Tuning a nanobody against a RidA family protein

The target is a RidA family protein from a Clostridiales bacterium. The binding site is built mostly from loops, with hydrophobic side chains scattered among polar and acidic ones.

Target sequence: MKREIIQLEEANSVAPVSPAVRVGDLIFVSGQVGFDNHNKCYYGDDIETQARGAMENLKEVLEASGSDMDHLVKVSIYLTDINDFPVVNGIYKEYIHEPYPARICYGIADIFIGGLVEIEAVAVTGD

Starting nanobody, 122 residues: QVQLQESGGGLVQAGGSLRLSCAVSGSLNSGSEVGWYRQAPGKQREFVASIVSNGRTKYRDSVKGRFTISRDNAKNTVYLQMNSLKPEDTAVYYCNAKFYVSQWSQDAEEYWGQGTQVTVSS

Modelled complex:
Amino acid sequence: MKREIIQLEEANSVAPVSPAVRVGDLIFVSGQVGFDNHNKCYYGDDIETQARGAMENLKEVLEASGSDMDHLVKVSIYLTDINDFPVVNGIYKEYIHEPYPARICYGIADIFIGGLVEIEAVAVTGD
Amino acid sequence: QVQLQESGGGLVQAGGSLRLSCAVSGSLNSGSEVGWYRQAPGKQREFVASIVSNGRTKYRDSVKGRFTISRDNAKNTVYLQMNSLKPEDTAVYYCNAKFYVSQWSQDAEEYWGQGTQVTVSS
Repeated sequence: MKREIIQLEEANSVAPVSPAVRVGDLIFVSGQVGFDNHNKCYYGDDIETQARGAMENLKEVLEASGSDMDHLVKVSIYLTDINDFPVVNGIYKEYIHEPYPARICYGIADIFIGGLVEIEAVAVTGD
Repeated sequence: QVQLQESGGGLVQAGGSLRLSCAVSGSLNSGSEVGWYRQAPGKQREFVASIVSNGRTKYRDSVKGRFTISRDNAKNTVYLQMNSLKPEDTAVYYCNAKFYVSQWSQDAEEYWGQGTQVTVSS
């Protein structure tokens, strides 16, 4: 079974990670944070701005992978402060509709360079 | 471009306090990291403390509890409050700013100030 590496915008990152990897119909998406890849900074310092950015980045990766937000199988949400869950959940509902994917949400110690939320996902290709 | 200007260094007796300031000209953004490094004569430059835009801090173990880094985003200035100073804290202190190129990489555009001397007499 061959792996297909998904790329976004011509390679301007040197990190040892792909935005997503597709194996058959399954798409494994790397953790998405609310980082503006054009301006090379977080969209903002607050949880609402970062969560919204993370969801937009996830959408972009899925669409580049031959999928979309309607084909999610599992979503994992990592928060540096679990008390942000109500805000993040409200934003989540703006992007993800029934039928809902499987989901976990955990409090974690830290996300690189002051990130507040990180979202990874597994999806299937669209039709 | 970003320019960094340190101030607040000087001569102080052991047990005393100093506050260093790093004024940043140019734009700081979300996810930028500003910090302090120091270099004593004949030694390598070493990390002291850093702060990211959302307030998350890091400290070298030997200064933890004695030094406090803080950030005033309105003034684009980072401070290092140094208390209970010891002769081994004597060094040139450099402000450093890192602008990371992505969330997945430690690669960064890095800027340094000219340094400010801190001398702690016994």

Every structure and outcome here is computed, not measured. Numbering runs sequentially along each chain, without an antibody scheme.

At the start, the nanobody's CDR1 loop lies against target C41 and Y42, CDR2 reaches target D45 and D110, and CDR3 covers target V17, F35 and F112. Each step mutates the incumbent, the best nanobody so far.

1. Q: Binder S30, in CDR1, rests against target Y42 and G44, hydrogen bonding to the Y42 backbone and to D45. What does S30K do? A: It is predicted to impair binding severely, and the starting design stays. No reliable pose emerges. Although lysine might seem a natural partner for aspartate, this spot probably lacks room for a long side chain.

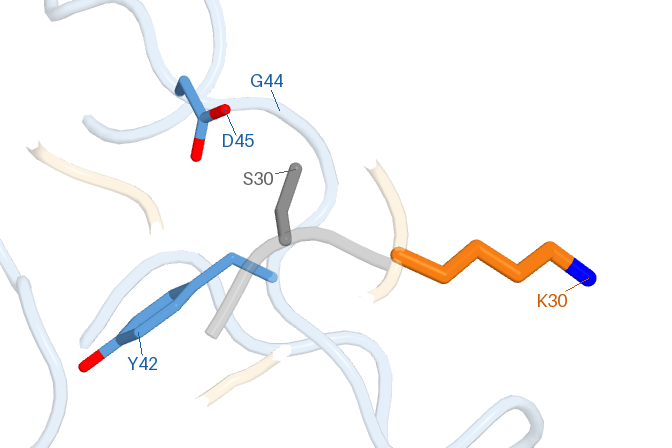
S30K laid onto the earlier pose, with the old side chain gray, the new one orange, and target Y42, G44 and D45 blue. In every panel, a dashed line is a polar contact in that particular model; only those that persist from model to model count as bonds in the text.

2. Q: Binder G31 grazes target Y42, D45 and I113, binder S53 hydrogen bonds to D45, and binder S102 brushes target F35 and F112. How do G31S, S53K and S102A fare? A: Together they are predicted to impair binding and are dropped. The variant cannot be placed with confidence, so contacts cannot identify a culprit.

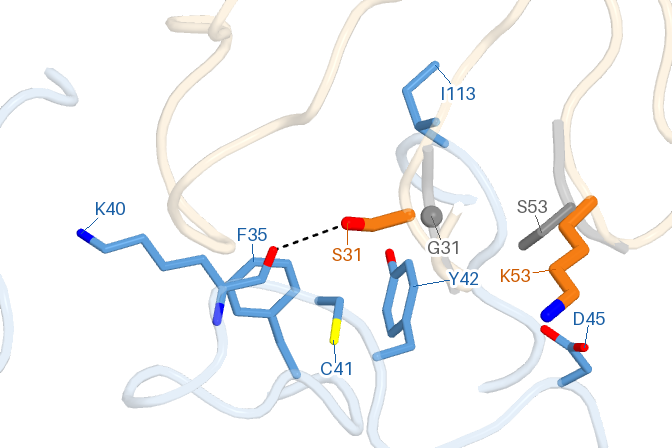
G31S and S53K near target F35, Y42, D45 and I113.

3. Q: In CDR3, Y100 leans on target F112 and I113. What happens when Y100F removes its hydroxyl? A: Binding is predicted to improve, making this the incumbent. F100 keeps those neighbors and adds target V33, F35 and Y42. Elsewhere, binder K58 gains a salt bridge to target D110, while binder S30 loses its bond to target D45. A less polar ring plausibly settles better into this hydrophobic patch.

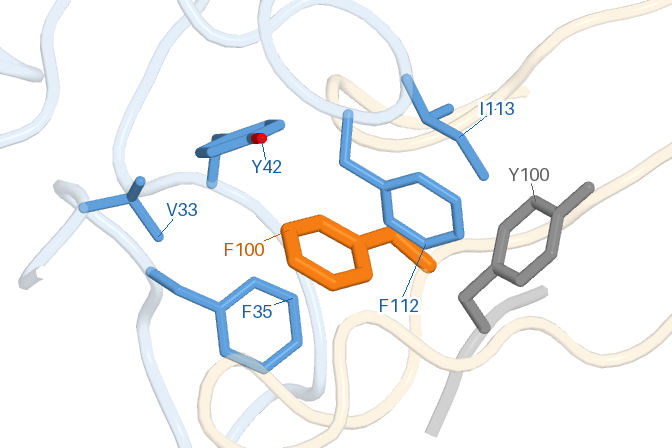
Y100F among target V33, F35, Y42, F112 and I113.

4. Q: Binder S30 bonds to the backbone of target Y42 and touches G44, while N54, in CDR2, sits against target D45. What about S30F with N54R? A: The pair is predicted to impair binding sharply and is discarded. There is no trustworthy pose. Crowding at position 30 would fit the earlier lysine result, though N54R may contribute.

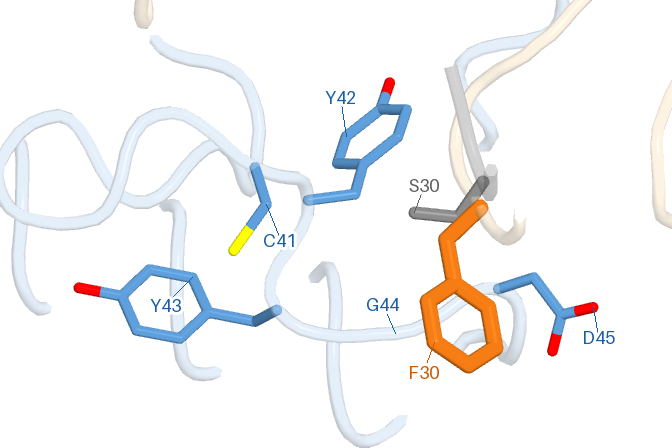
S30F beside target C41 through D45.

5. Q: CDR2's R56 makes a hydrogen bond to target T80 and a salt bridge to D110. How does R56W compare? A: Tryptophan is predicted to impair binding, so arginine stays. No dependable pose is available, but losing a positive charge beside an aspartate is a plausible cost.

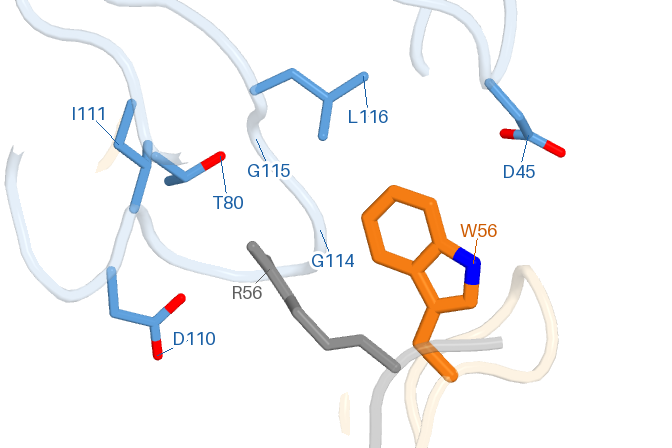
R56W near target D45, T80, D110 and L116.

6. Q: Binder S53 bonds to target D45, binder S102 skims target S13 and F35, and binder S105 rests on target A15. What follows from S53D, S102N and S105N? A: The trio is predicted to impair binding and is set aside. The nanobody shifts, leaving its D53 just touching target C41, its N102 near target N12, F35 and N37, and its N105 near target G31. New CDR1 contacts form, but binder R56 loses its salt bridge. Repulsion between D53 and target D45 could contribute, though no mutation is isolated.

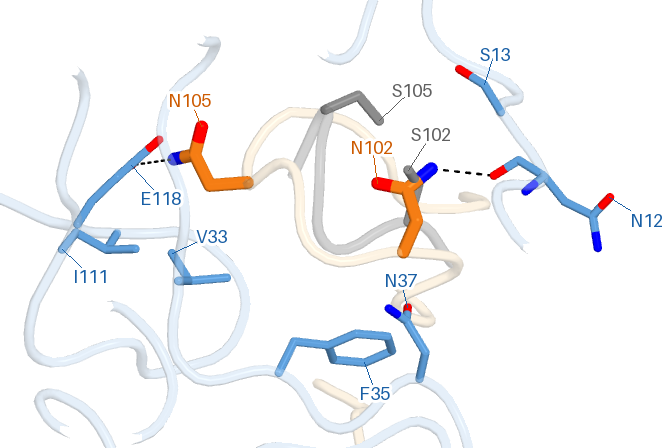
S105N and S102N, with the old binder laid onto the new pose, near target N12, F35, N37 and E118.

7. Q: Binder F100 nestles among target V33, F35, Y42, F112 and I113, while binder D107 hardly reaches F112. What do F100L and D107S do? A: They are predicted to improve binding, and both join the incumbent. L100 contacts target F35, Y42 and I113, and S107 hydrogen bonds to target S13. Binder Q103 gains a backbone bond to target V33, although binder W104 sheds some packing. Smaller side chains may let CDR3 reseat, but the credit cannot be divided.

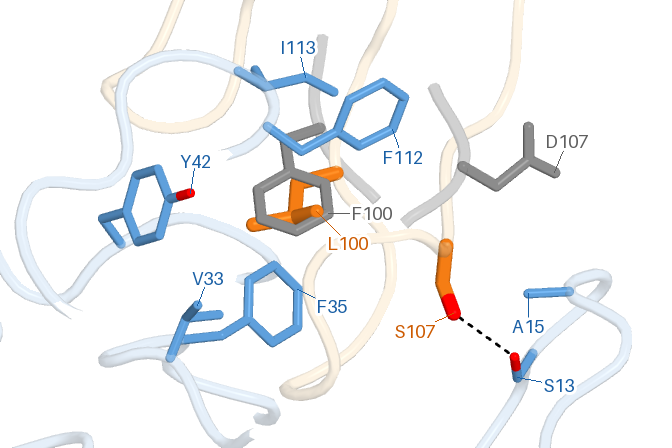
F100L and D107S with target S13, F35, Y42, F112 and I113.

8. Q: N29, in CDR1, lies against target C41. What is the effect of N29V? A: Valine is predicted to impair binding and is not kept. It finds no lasting target contact, and neighboring binder S30 loses its bond to the backbone of target Y42. A branched, nonpolar residue may disturb the loop's shape.

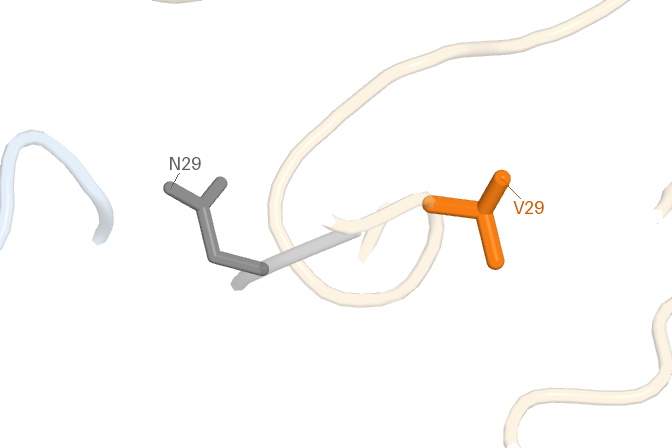
N29V, with the old binder laid onto the new pose and no target residue close enough to draw.

9. Q: Binder Q103 hydrogen bonds to target Q32 and N37, pairs backbones with V33, and touches F35 and N57. What if Q103N shortens it by one carbon? A: The mutation is predicted to improve binding and is carried forward. N103 keeps the same partners, so its own contacts do not explain the gain. A subtle loop adjustment might: binder L100 now reaches target F112 and binder W104 reaches target S18, though other contacts lapse.

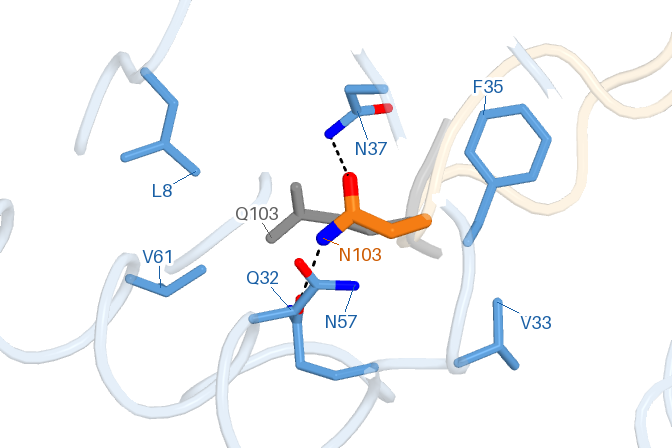
Q103N among target Q32, V33, F35, N37 and N57.

10. Q: CDR2's V52 rests on target I113 and G114, and binder N103 bonds to target Q32, V33 and N37. How do V52T and N103F turn out? A: The incumbent holds, as the pair is predicted to impair binding. T52 retains only G114. F103 keeps the backbone bond and spreads onto target L8, E60 and V61, but no longer hydrogen bonds to Q32 or N37. The extra packing may not repay the losses at these positions.

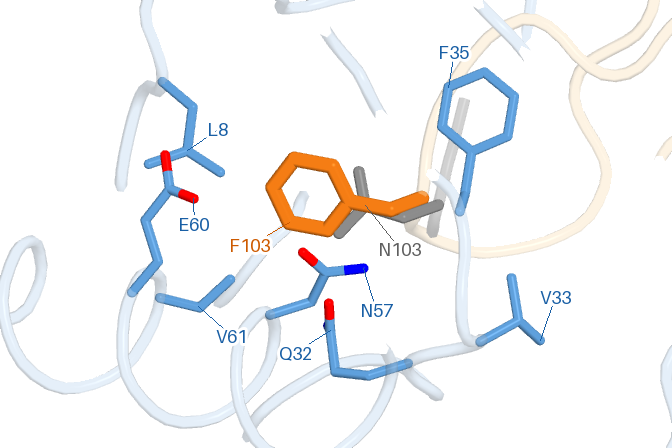
N103F among target L8, Q32, F35, N57, E60 and V61.

11. Q: Binder S107 now only brushes target A15 and F112. What comes of S107L? A: Predicted binding is essentially unchanged, and serine stays. L107 does settle against A15, but that contact is probably too peripheral to matter much.

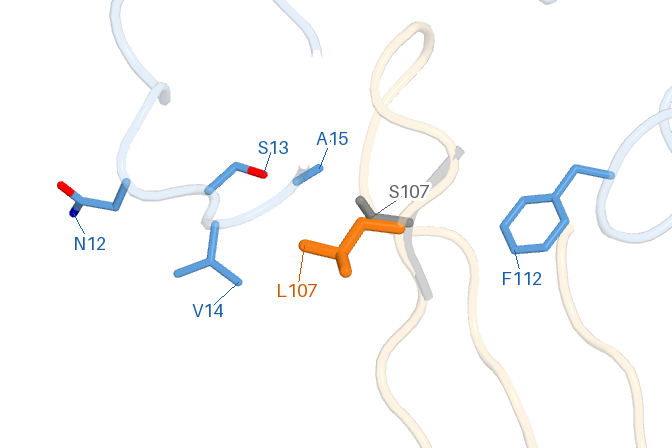
S107L near target S13, V14, A15 and F112.

12. Q: Binder N29 bonds to the backbone of target K40 and touches C41, while binder G31 grazes target Y42 and I113. What about N29H with G31L? A: This combination is predicted to impair binding greatly and is dropped. H29 has no stable contact, L31 still only grazes the same neighbors, and binder S53 loses its bond to target D45. The bulkier residues may distort CDR1 and unsettle CDR2.

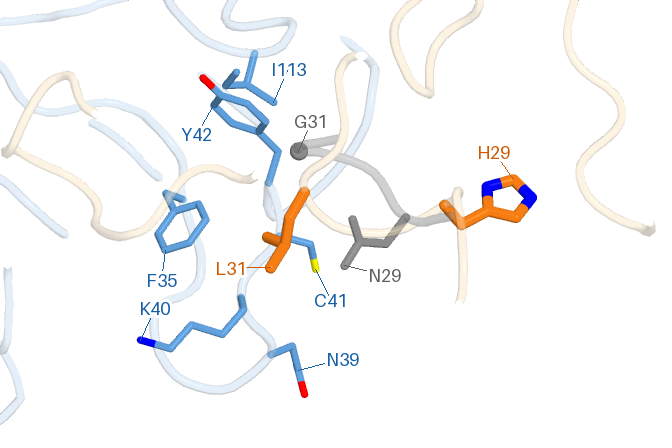
G31L and N29H near target K40, C41, Y42 and I113.

13. Q: Binder V52 contacts target I113 and G114, binder N54 touches target D45, and binder N103 bonds to target Q32, V33 and N37. Where do V52A, N54T and N103R lead? A: They are predicted to improve binding, and all enter the incumbent. A52 makes only faint contact. T54 fits against target Y42, D45 and L116 and bonds to the G114 backbone. R103 keeps the V33 backbone bond, hydrogen bonds to target N57, and forms salt bridges with target E10 and E60. Charge pairing and a snugger CDR2 are both plausible causes, and neither is tested alone.

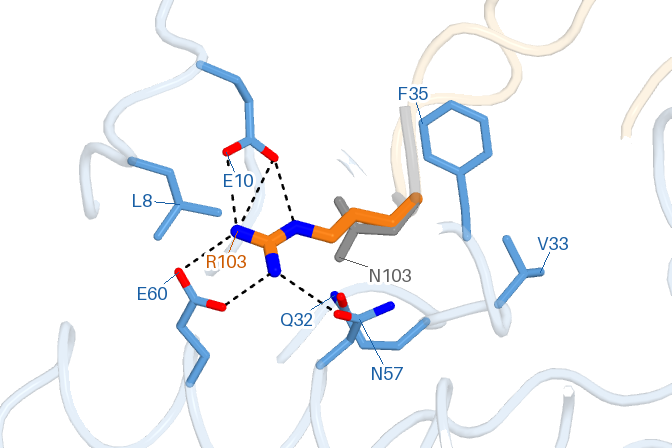
N103R among target E10, V33, F35, N57 and E60.

14. Q: Binder S53 hydrogen bonds to target D45. What does S53N change? A: It is predicted to impair binding, so serine remains. N53 scarcely reaches D45, and binder T54 loses both its packing against target Y42 and its bond to target G114. Serine's compact hydroxyl appears to suit the spacing here, consistent with the earlier lysine and aspartate variants.

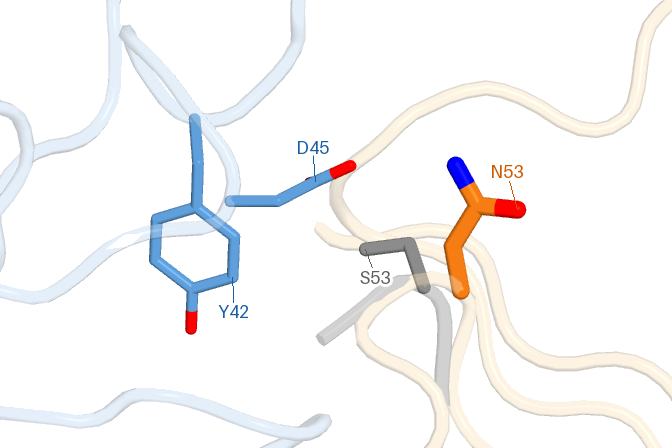
S53N beside target Y42 and D45.

15. Q: Binder S102 makes only glancing contact with target V33 and F35. How does S102L fare? A: Leucine is predicted to impair binding severely and is rejected. It leans on target S13, and its CDR3 neighbors gain hydrogen bonds, but binder W104 loses its hold on target E10, V17 and S18. A lightly contacting serine may still matter for loop shape.

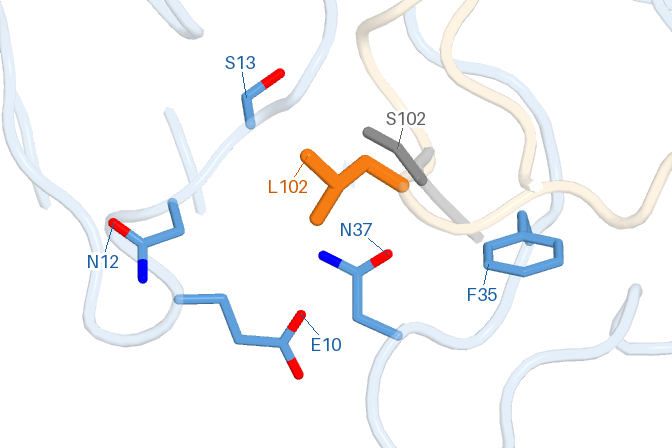
S102L near target E10, S13, F35 and N37.

16. Q: Binder R103 forms salt bridges with target E10 and E60, bonds to V33 and N57, and lies against F35. What results from R103W? A: Arginine stays, since the swap is predicted to impair binding sharply. W103 contacts target L8, F35, N57, E60 and V61, but the salt bridges and hydrogen bonds disappear, and binder T54 and W104 lose bonds too. As with phenylalanine, aromatic bulk seems a poor substitute for polar interactions here.

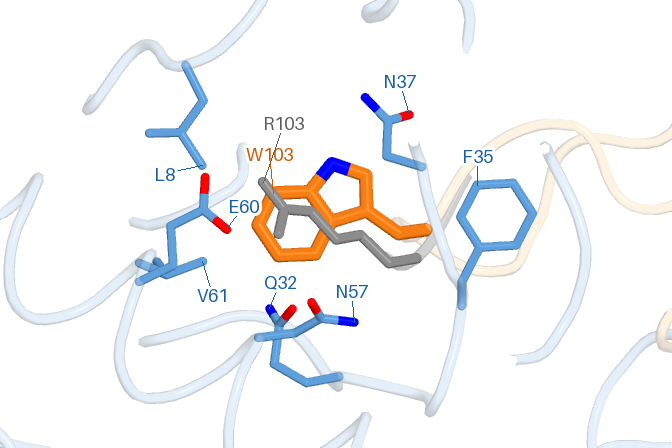
R103W among target L8, F35, N57, E60 and V61.

The best design comes from step 13. Relative to the start it carries V52A, N54T, Y100L, Q103R and D107S, which together are predicted to improve binding greatly, with a confidently modelled interface.

Final nanobody: QVQLQESGGGLVQAGGSLRLSCAVSGSLNSGSEVGWYRQAPGKQREFVASIASTGRTKYRDSVKGRFTISRDNAKNTVYLQMNSLKPEDTAVYYCNAKFLVSRWSQSAEEYWGQGTQVTVSS

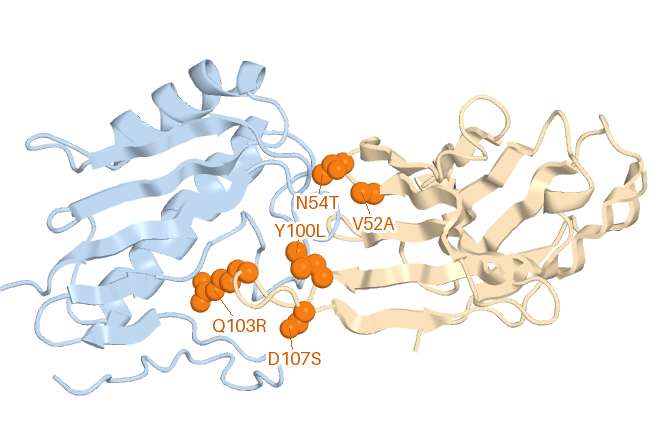
The whole final complex, with the target pale blue, the binder pale orange, and side chains that differ from the start as orange spheres.

What does this target want from a binder? In CDR3, the predictions favor a nonpolar side chain at 100, such as leucine, against target F35, Y42, F112 and I113. At 103 they favor a polar residue that keeps the backbone bond to target V33, with arginine in the best design also reaching target E10 and E60. Binder W104, never mutated, covers target L8, V17, S18 and P19.

In the other loops, the predictions favor small hydroxyl-bearing residues, binder S30, S53 and T54, around target Y42 and D45. Basic binder residues R56 and K58 face target T80 and D110. Support for A52, T54, L100, R103 and S107 comes largely from combined mutations, and position 107 tolerates leucine as well.

The predictions argue against bulk at binder 30 and 31, aromatic rings at 56 and 103, and replacing binder N29, S53 or S102. Above all, they disfavor trading a well-placed hydrogen bond or salt bridge for more hydrophobic surface.